The surface that the nanobody covered on its target, a LIM zinc-binding domain-containing protein from Bilateria, consisted of short strands, their neighboring loops and a helical stretch near the end of the chain. It presented aromatic and aliphatic side chains, lysines and an exposed edge of backbone.

Target sequence: LLSVWLVTMVHCAGCKRPILDRFLLNVLDRAWHVKCVQCCECKCNLTEKCFSREGKLYCKNDFFR

Starting nanobody sequence: QVQLQESGGGLVQAGGSLRLSCAASGYTISDYNDGWYRQAPGKEREFVAAIDDDGETYYADSVKGRFTISRDNAKNTVYLQMNSLKPEDTAVYYCAADSGRFMTGPYWGQGTQVTVSS

Here is the predicted structure of the unmutated complex.
Amino acid sequence: LLSVWLVTMVHCAGCKRPILDRFLLNVLDRAWHVKCVQCCECKCNLTEKCFSREGKLYCKNDFFR
Amino acid sequence: QVQLQESGGGLVQAGGSLRLSCAASGYTISDYNDGWYRQAPGKEREFVAAIDDDGETYYADSVKGRFTISRDNAKNTVYLQMNSLKPEDTAVYYCAADSGRFMTGPYWGQGTQVTVSS
Repeated sequence: LLSVWLVTMVHCAGCKRPILDRFLLNVLDRAWHVKCVQCCECKCNLTEKCFSREGKLYCKNDFFR
Repeated sequence: QVQLQESGGGLVQAGGSLRLSCAASGYTISDYNDGWYRQAPGKEREFVAAIDDDGETYYADSVKGRFTISRDNAKNTVYLQMNSLKPEDTAVYYCAADSGRFMTGPYWGQGTQVTVSS
């Protein structure tokens, strides 16, 4: 019963903090703040084709460097 | 609605070849980004290859020059031709599809085992 009550908070996969915003993105089967969908290396917003490795998001240039 | 089914996996000796197929239904493959990922036991799933909705192809460094992604639009099927296979290519291979900018799913097949023996 206790485990049911502990399941309710959604944490951003990017910043690891709770998502309290009305909108979020589902990426890598996880929830993200819209503002946190950035390349983990250069911090650019990911508005073009983008990739993942080890649970992190990358722009094309940084993923294939 | 979107369904992906891999086939073509198996046991092969190092230096050999396999062709994986990903039969897609519920969407037109040329309108989506399609890709292949793999996961070895105890490891994170890793990107292998992709072909986007513009036809541009992408390869992980570890497979570049050995693997080729392609599609047959008439059969709505995505292929991964794997040549010069190495034991480190041993993994479950998953196909994936996405209609947006994320080359990371969200649609996944069930996986097909590839085992490369030395």

All structures and effects described here came from computer prediction rather than measurement. Numbering is sequential along each chain, not by an antibody scheme. Mutations were always in the binder, and target residues are labeled as such. Each variant was compared with the parent, the best design up to that point.

At the start, the binder's CDR3 loop paired with the backbone of target Cys50. Asp53 and Glu56 in CDR2 formed salt bridges with target Lys49 and Lys60, respectively, while framework Phe47 rested on target Phe51, Phe63 and Phe64.

## Variant 1: positions 58 and 100

Tyr58 to Phe in CDR2, with Gly100 to Glu in CDR3, was predicted to be strongly deleterious. In the parent, Tyr58 lay against target Phe51, Lys60 and Phe64, and the Gly100 backbone hydrogen-bonded to target Lys49. The variant had no reliable binding pose, so its contacts could not be read.

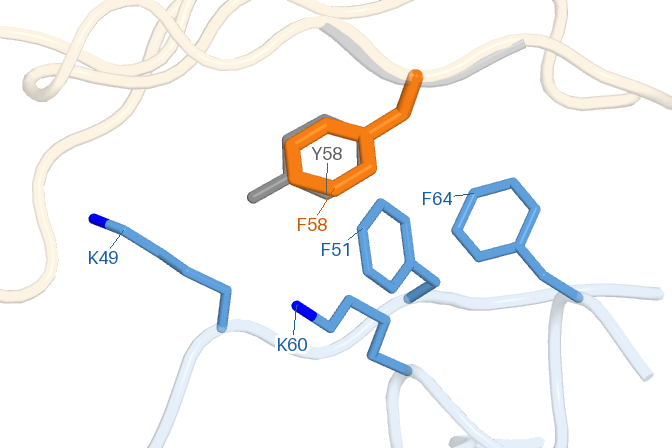
Tyr58 to Phe, overlaid on the parent's pose, with the old side chain gray, the new one orange and target Lys49, Phe51, Lys60 and Phe64 blue. Only one of the repeated predictions is pictured each time, with dashes for its possible hydrogen bonds; a bond that most other predictions lack is treated as absent in the text.

## Variant 2: positions 58 and 100

For Tyr58 to Met and Gly100 to Tyr, the predicted effect was strongly negative. Again no convincing complex emerged. Methionine lacks a flat ring to set against the target's phenylalanines, and a bulky residue at 100 may have crowded the loop.

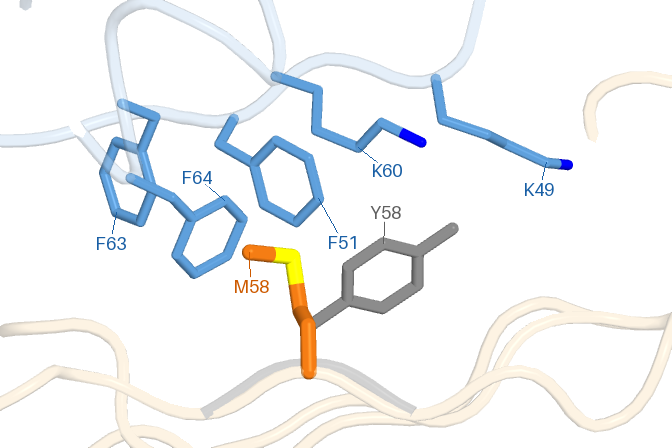
Tyr58 to Met, overlaid on the parent's pose, with target Lys49, Phe51, Lys60, Phe63 and Phe64.

## Variant 3: positions 99 and 106

Ser99 to Pro and Pro106 to Arg, both in CDR3, were together predicted to be strongly beneficial. Neither position contacted the target consistently, before or after. Between them, Thr104 gained a backbone hydrogen bond to target Ser52 but left target Leu28, and Phe102 left target Val37. Since proline restricts the backbone, moving it may have favored a better-fitting loop shape. This variant became the parent.

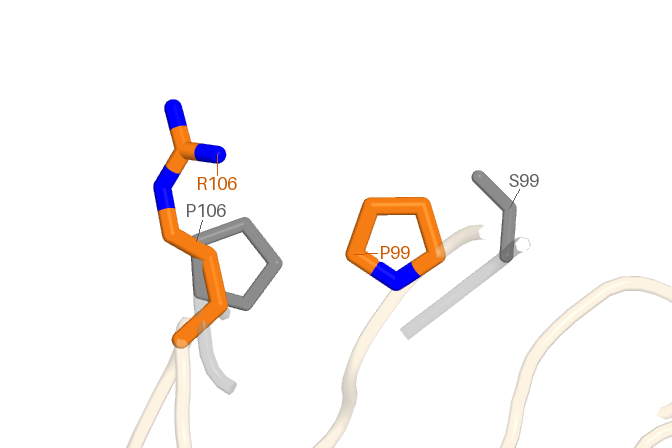
Ser99 to Pro and Pro106 to Arg, with no target residue near enough to draw.

## Variant 4: positions 58 and 103

Combining Tyr58 to Phe with Met103 to His had a strongly negative predicted effect. Met103, in CDR3, had rested on target Lys49 and Phe51 while pairing with the backbone of target Cys50. Polar histidine may have suited this site poorly, but the pose was too uncertain to tell.

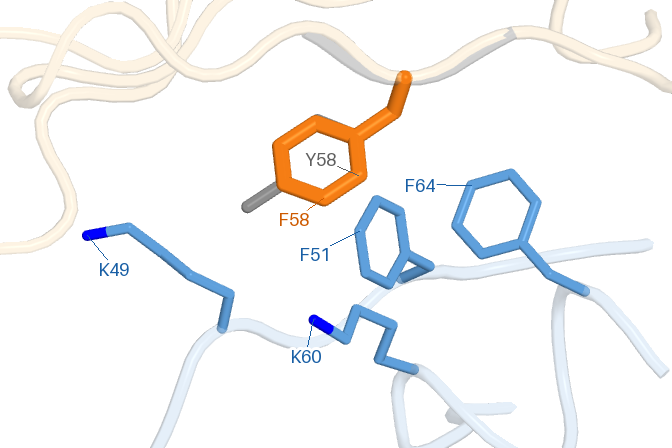
Tyr58 to Phe, overlaid on the parent's pose, beside target Lys49, Phe51, Lys60 and Phe64.

## Variant 5: positions 29 and 57

Ile29 to Ser in CDR1 and Thr57 to Glu in CDR2 were predicted to be roughly neutral as a pair. Neither the old nor the new residues made lasting contact with the target, which may explain the tolerance. The parent was retained.

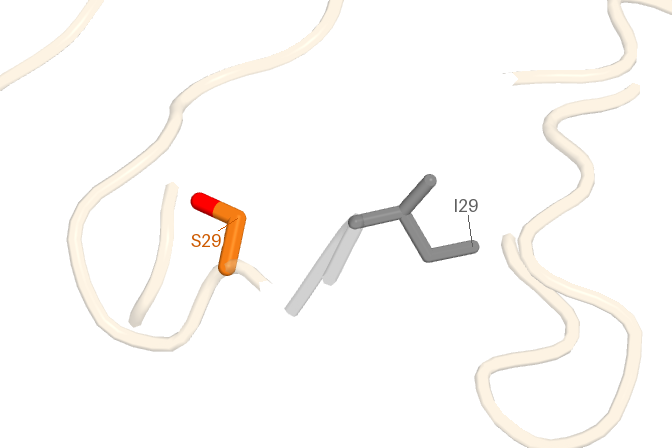
Ile29 to Ser, with the parent overlaid on the new pose and no target residue in range.

## Variant 6: positions 52 and 100

The predicted effect of Asp52 to Glu with Gly100 to Thr was strongly negative. Asp52, in CDR2, had leaned on target Lys49, which Gly100 only grazed in this parent. The variant could not be placed reliably. Charge was conserved, so added bulk or lost glycine flexibility were plausible causes.

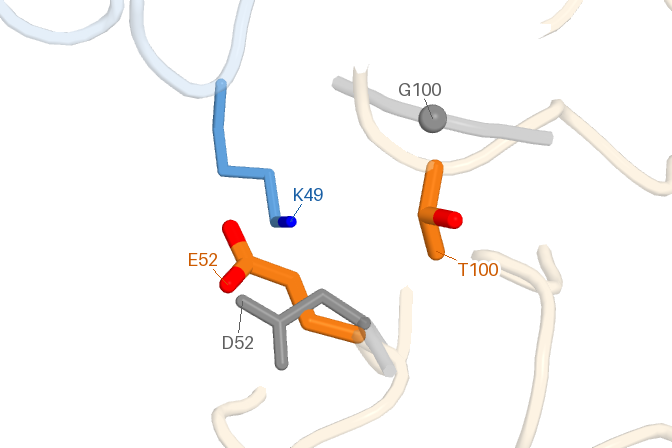
Asp52 to Glu and Gly100 to Thr, overlaid on the parent's pose, near target Lys49.

## Variant 7: positions 99 and 105

Pro99 to Ser and Gly105 to Trp, in CDR3, were predicted to be highly deleterious. Neither parental residue held a regular target contact, so contacts did not explain why the pose became uncertain. Removing both a proline and a glycine may have altered the loop's shape.

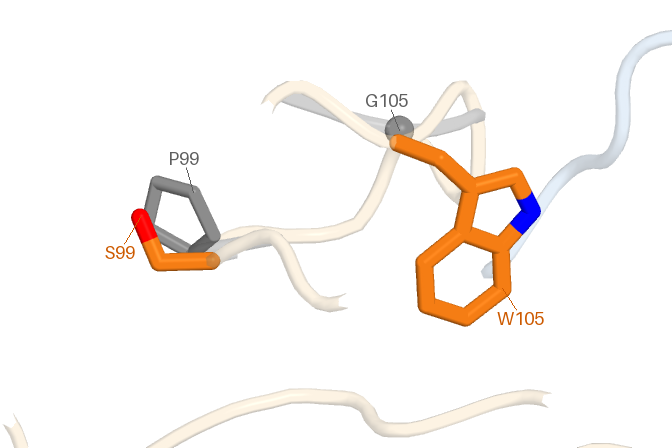
Pro99 to Ser and Gly105 to Trp, with no target residue close enough to show.

## Variant 8: positions 33 and 59

With Asn33 to Lys in CDR1 and Tyr59 to Glu in CDR2, the predicted effect was strongly negative. The original residues had only brushed target Lys49 and Phe64, respectively. No dependable pose remained, though a new positive charge beside target Lys49 could have been repulsive.

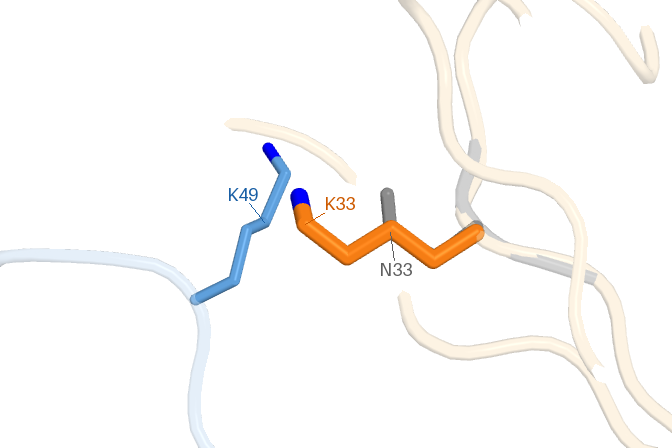
Asn33 to Lys, overlaid on the parent's pose, beside target Lys49.

## Variant 9: positions 102 and 104

Phe102 to Trp plus Thr104 to Gln was predicted to be strongly deleterious. Phe102 had nestled against target Val27 and Cys50, and Thr104 against target Phe51 and Ser52. Both replacements were larger, and overcrowding may explain the lack of a credible complex.

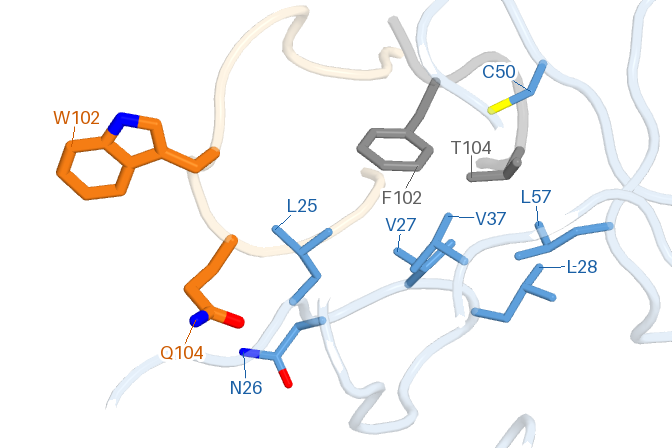
Phe102 to Trp and Thr104 to Gln, overlaid on the parent's pose, with target residues including Val27, Leu28, Val37 and Cys50.

## Variant 10: positions 101 and 104

Arg101 to Ala and Thr104 to Val gave a strongly negative predicted effect. Arg101 had stretched along target Leu46, Thr47 and Glu48, hydrogen-bonding to the backbone of the leucine. The binder now sat differently: Ala101 met target Leu28 and the backbone of target Gly55, while Val104 skimmed target Glu54. The backbone bonds from these positions to target Cys50 and Ser52 were gone, perhaps because the new side chains no longer held the loop in register.

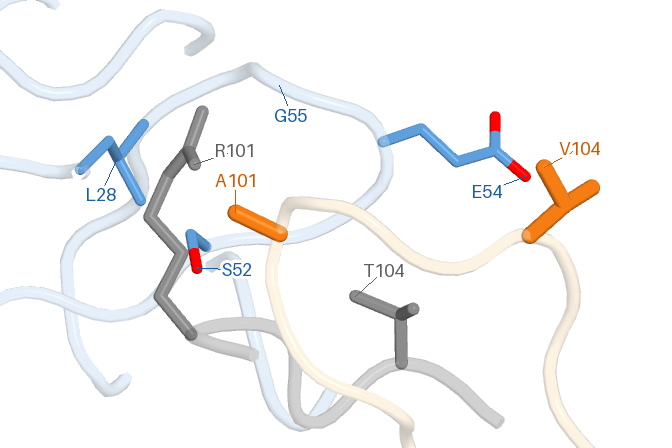
Arg101 to Ala and Thr104 to Val, with the parent overlaid on the new pose, near target Leu28, Ser52, Glu54 and Gly55.

## Variant 11: positions 33 and 58

Asn33 to Ser with Tyr58 to Phe was predicted to be highly deleterious. Ser33 lost the light touch on target Lys49, while Phe58 kept the tyrosine's partners and also reached that lysine. The salt bridge to it passed from Asp53 to Asp52, and Phe47 slipped off target Phe51. This rearrangement may have been costly, but could not be assigned to either mutation.

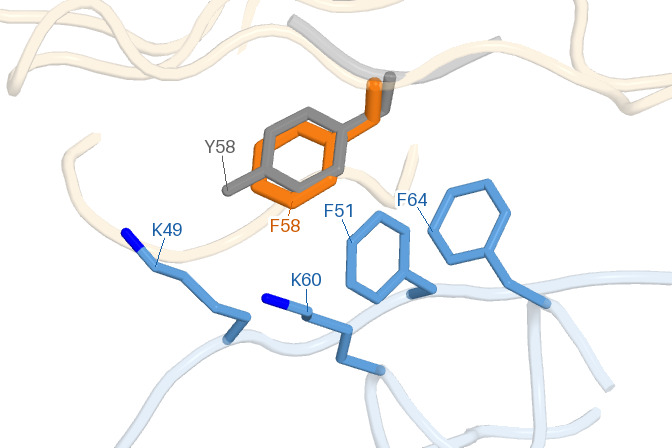
Tyr58 to Phe with target Lys49, Phe51, Lys60 and Phe64.

## Variant 12: positions 56 and 58

For Glu56 to Tyr and Tyr58 to Phe, the predicted effect was strongly negative. Tyrosine could not reproduce the salt bridge from Glu56 to target Lys60, a possible reason why no reliable pose was found.

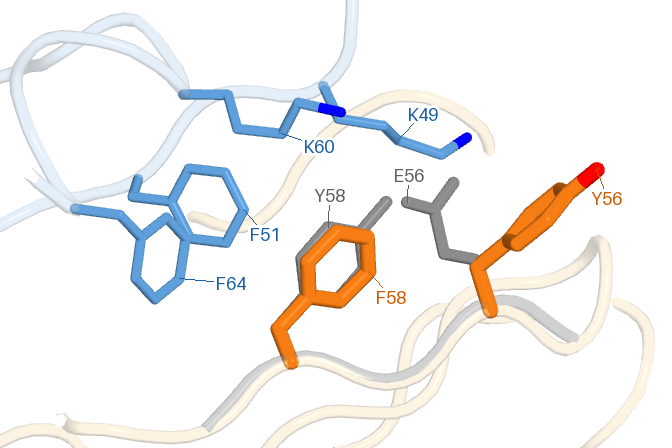
Glu56 to Tyr and Tyr58 to Phe, overlaid on the parent's pose, with target Lys49, Phe51, Lys60 and Phe64.

## Variant 13: positions 33 and 102

Asn33 to Asp and Phe102 to Glu were predicted to be strongly deleterious. The binder adopted another pose, with Asp33 against target Phe51 and Phe63 instead of near target Lys49, and Glu102 only just reaching target Glu54. A carboxylate was probably a poor substitute for the ring that had covered target Val27 and Cys50.

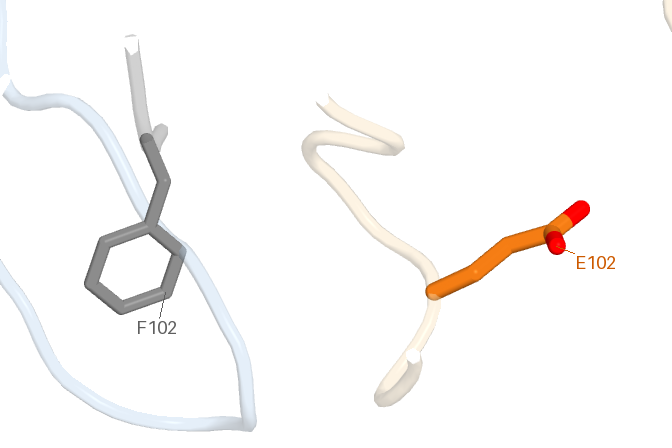
Phe102 to Glu, with the parent overlaid on the new pose and no target residue in range.

## Variant 14: positions 52 and 53

The pair Asp52 to Gln and Asp53 to Glu had a strongly negative predicted effect. Both aspartates had met target Lys49, Asp53 through a salt bridge. Lengthening both side chains and removing a charge may have spoiled that fit, though the model offered no trustworthy pose.

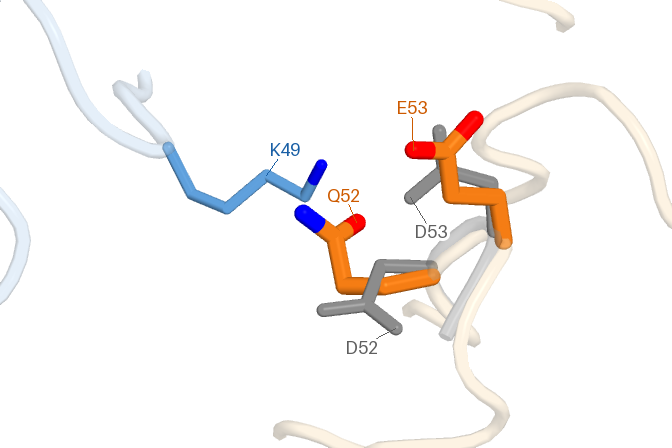
Asp52 to Gln and Asp53 to Glu, overlaid on the parent's pose, around target Lys49.

## Variant 15: positions 58 and 100

Tyr58 to Arg with Gly100 to Leu was predicted to be highly deleterious. The binding mode was left unresolved. Arginine would bring positive charge toward target Lys60 where a ring had rested, and leucine would add bulk near target Lys49.

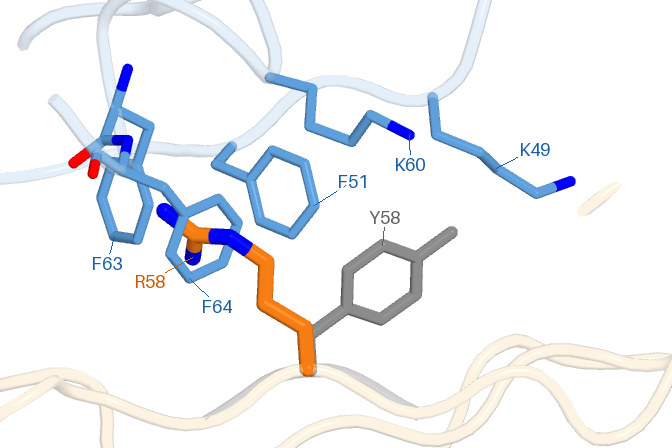
Tyr58 to Arg, overlaid on the parent's pose, with target Lys49, Phe51, Lys60, Phe63 and Phe64.

## Variant 16: positions 59 and 102

The predicted effect of Tyr59 to Ala and Phe102 to Val was strongly negative. Tyr59 had only a marginal contact with target Phe64, whereas Phe102 covered target Val27 and Cys50. Valine may have been too short to do the same, but no firm pose was available to check.

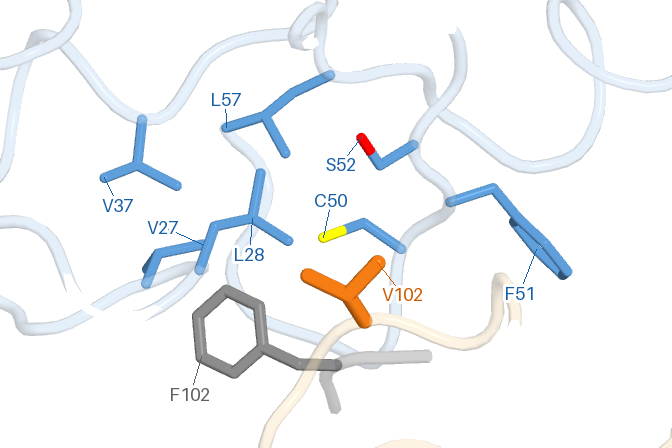
Phe102 to Val among target residues including Val27, Val37, Cys50 and Leu57.

## Variant 17: positions 58 and 59

Tyr58 to Met and Tyr59 to Asn were predicted to be strongly deleterious. Adjacent rings were removed, one covering target Phe51, Lys60 and Phe64, the other at the edge of that patch. The loss of aromatic surface may explain why the binder found no convincing position.

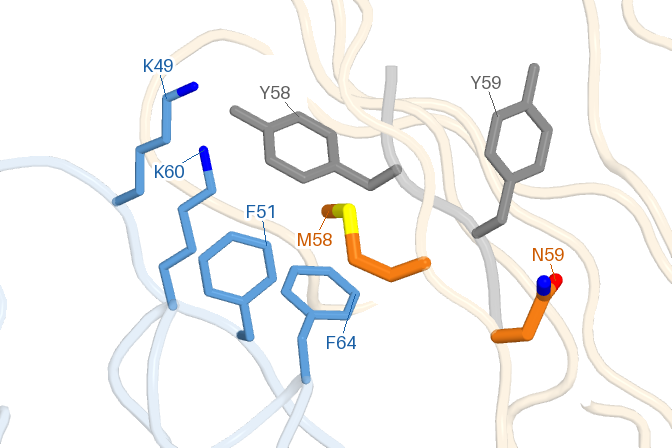
Tyr58 to Met and Tyr59 to Asn with target Lys49, Phe51, Lys60 and Phe64.

## Variant 18: positions 57 and 103

For Thr57 to Glu with Met103 to Ile, the predicted effect was positive. Glu57 stayed clear of the target, and Ile103 preserved the packing on target Lys49 and Phe51 and the backbone bond to target Cys50. Elsewhere, Asp54 gained a salt bridge to target Lys49, and Phe102 regained target Val37. Isoleucine favors an extended backbone and may have steadied the pairing. Glu57 had also appeared in neutral variant 5, but neither mutation was tested alone. Both were carried into the new parent.

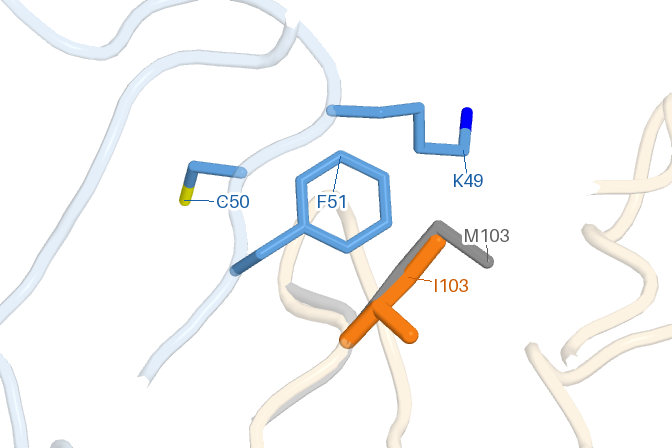
Met103 to Ile with target Lys49, Cys50 and Phe51.

## Variant 19: positions 58 and 101

Tyr58 to Phe with Arg101 to Ser was predicted to be deleterious. Phe58 kept the tyrosine's contacts. Ser101 still touched target Lys49 and paired with target Cys50, but lost the arginine's hold on target Leu46, Thr47 and Glu48. Phe102 left target Val37, and a new salt bridge from Asp52 to target Lys49 evidently did not compensate. The shortened side chain at 101 was the likelier, though unproven, cause.

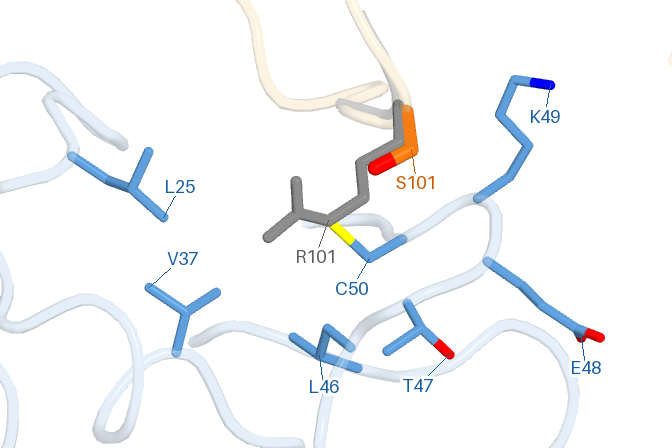
Arg101 to Ser with target residues including Leu46, Thr47, Glu48, Lys49 and Cys50.

## What the predictions favor

The best design was variant 18, which carried Thr57 to Glu, Ser99 to Pro, Met103 to Ile and Pro106 to Arg. Its interface was confidently modeled, and its predicted advantage over the start was large.

Final sequence: QVQLQESGGGLVQAGGSLRLSCAASGYTISDYNDGWYRQAPGKEREFVAAIDDDGEEYYADSVKGRFTISRDNAKNTVYLQMNSLKPEDTAVYYCAADPGRFITGRYWGQGTQVTVSS

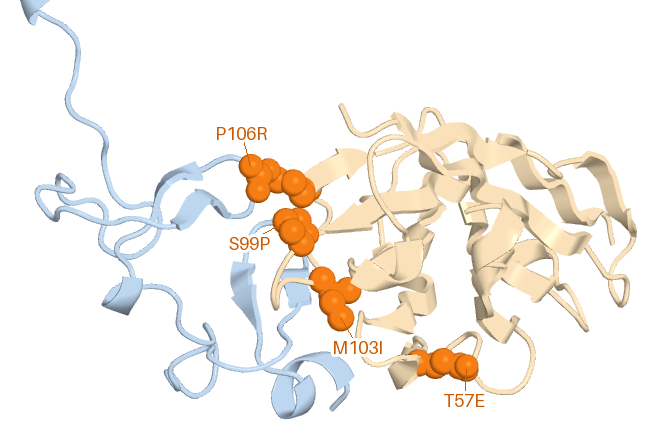
The final complex, with the target pale blue, the binder pale orange and the side chains that differ from the start as orange spheres.

Because mutations came in pairs, preferences at single positions remain inferences. The predictions favor a CDR3 that pairs with target Cys50 and hydrogen-bonds to target Ser52. It needs a long arginine at 101 to reach target Leu46 through Glu48, phenylalanine at 102 for target Val27 and Val37, an aliphatic residue such as isoleucine at 103, and a small threonine at 104. Pro99 with Arg106 appears to support this loop indirectly.

Around it, the predictions favor binder aspartates at 52 to 54 facing target Lys49, Glu56 facing target Lys60, and the rings of Phe47 and Tyr58 on the target's phenylalanine patch. Every variant that replaced Tyr58 fared worse, even with phenylalanine, although always alongside another mutation. The changes to avoid appear to be side chains at Gly100, bulk at Gly105, positive charge near the target's lysines, shortening Arg101, resizing or charging Phe102, and replacing Asn33 or Tyr59.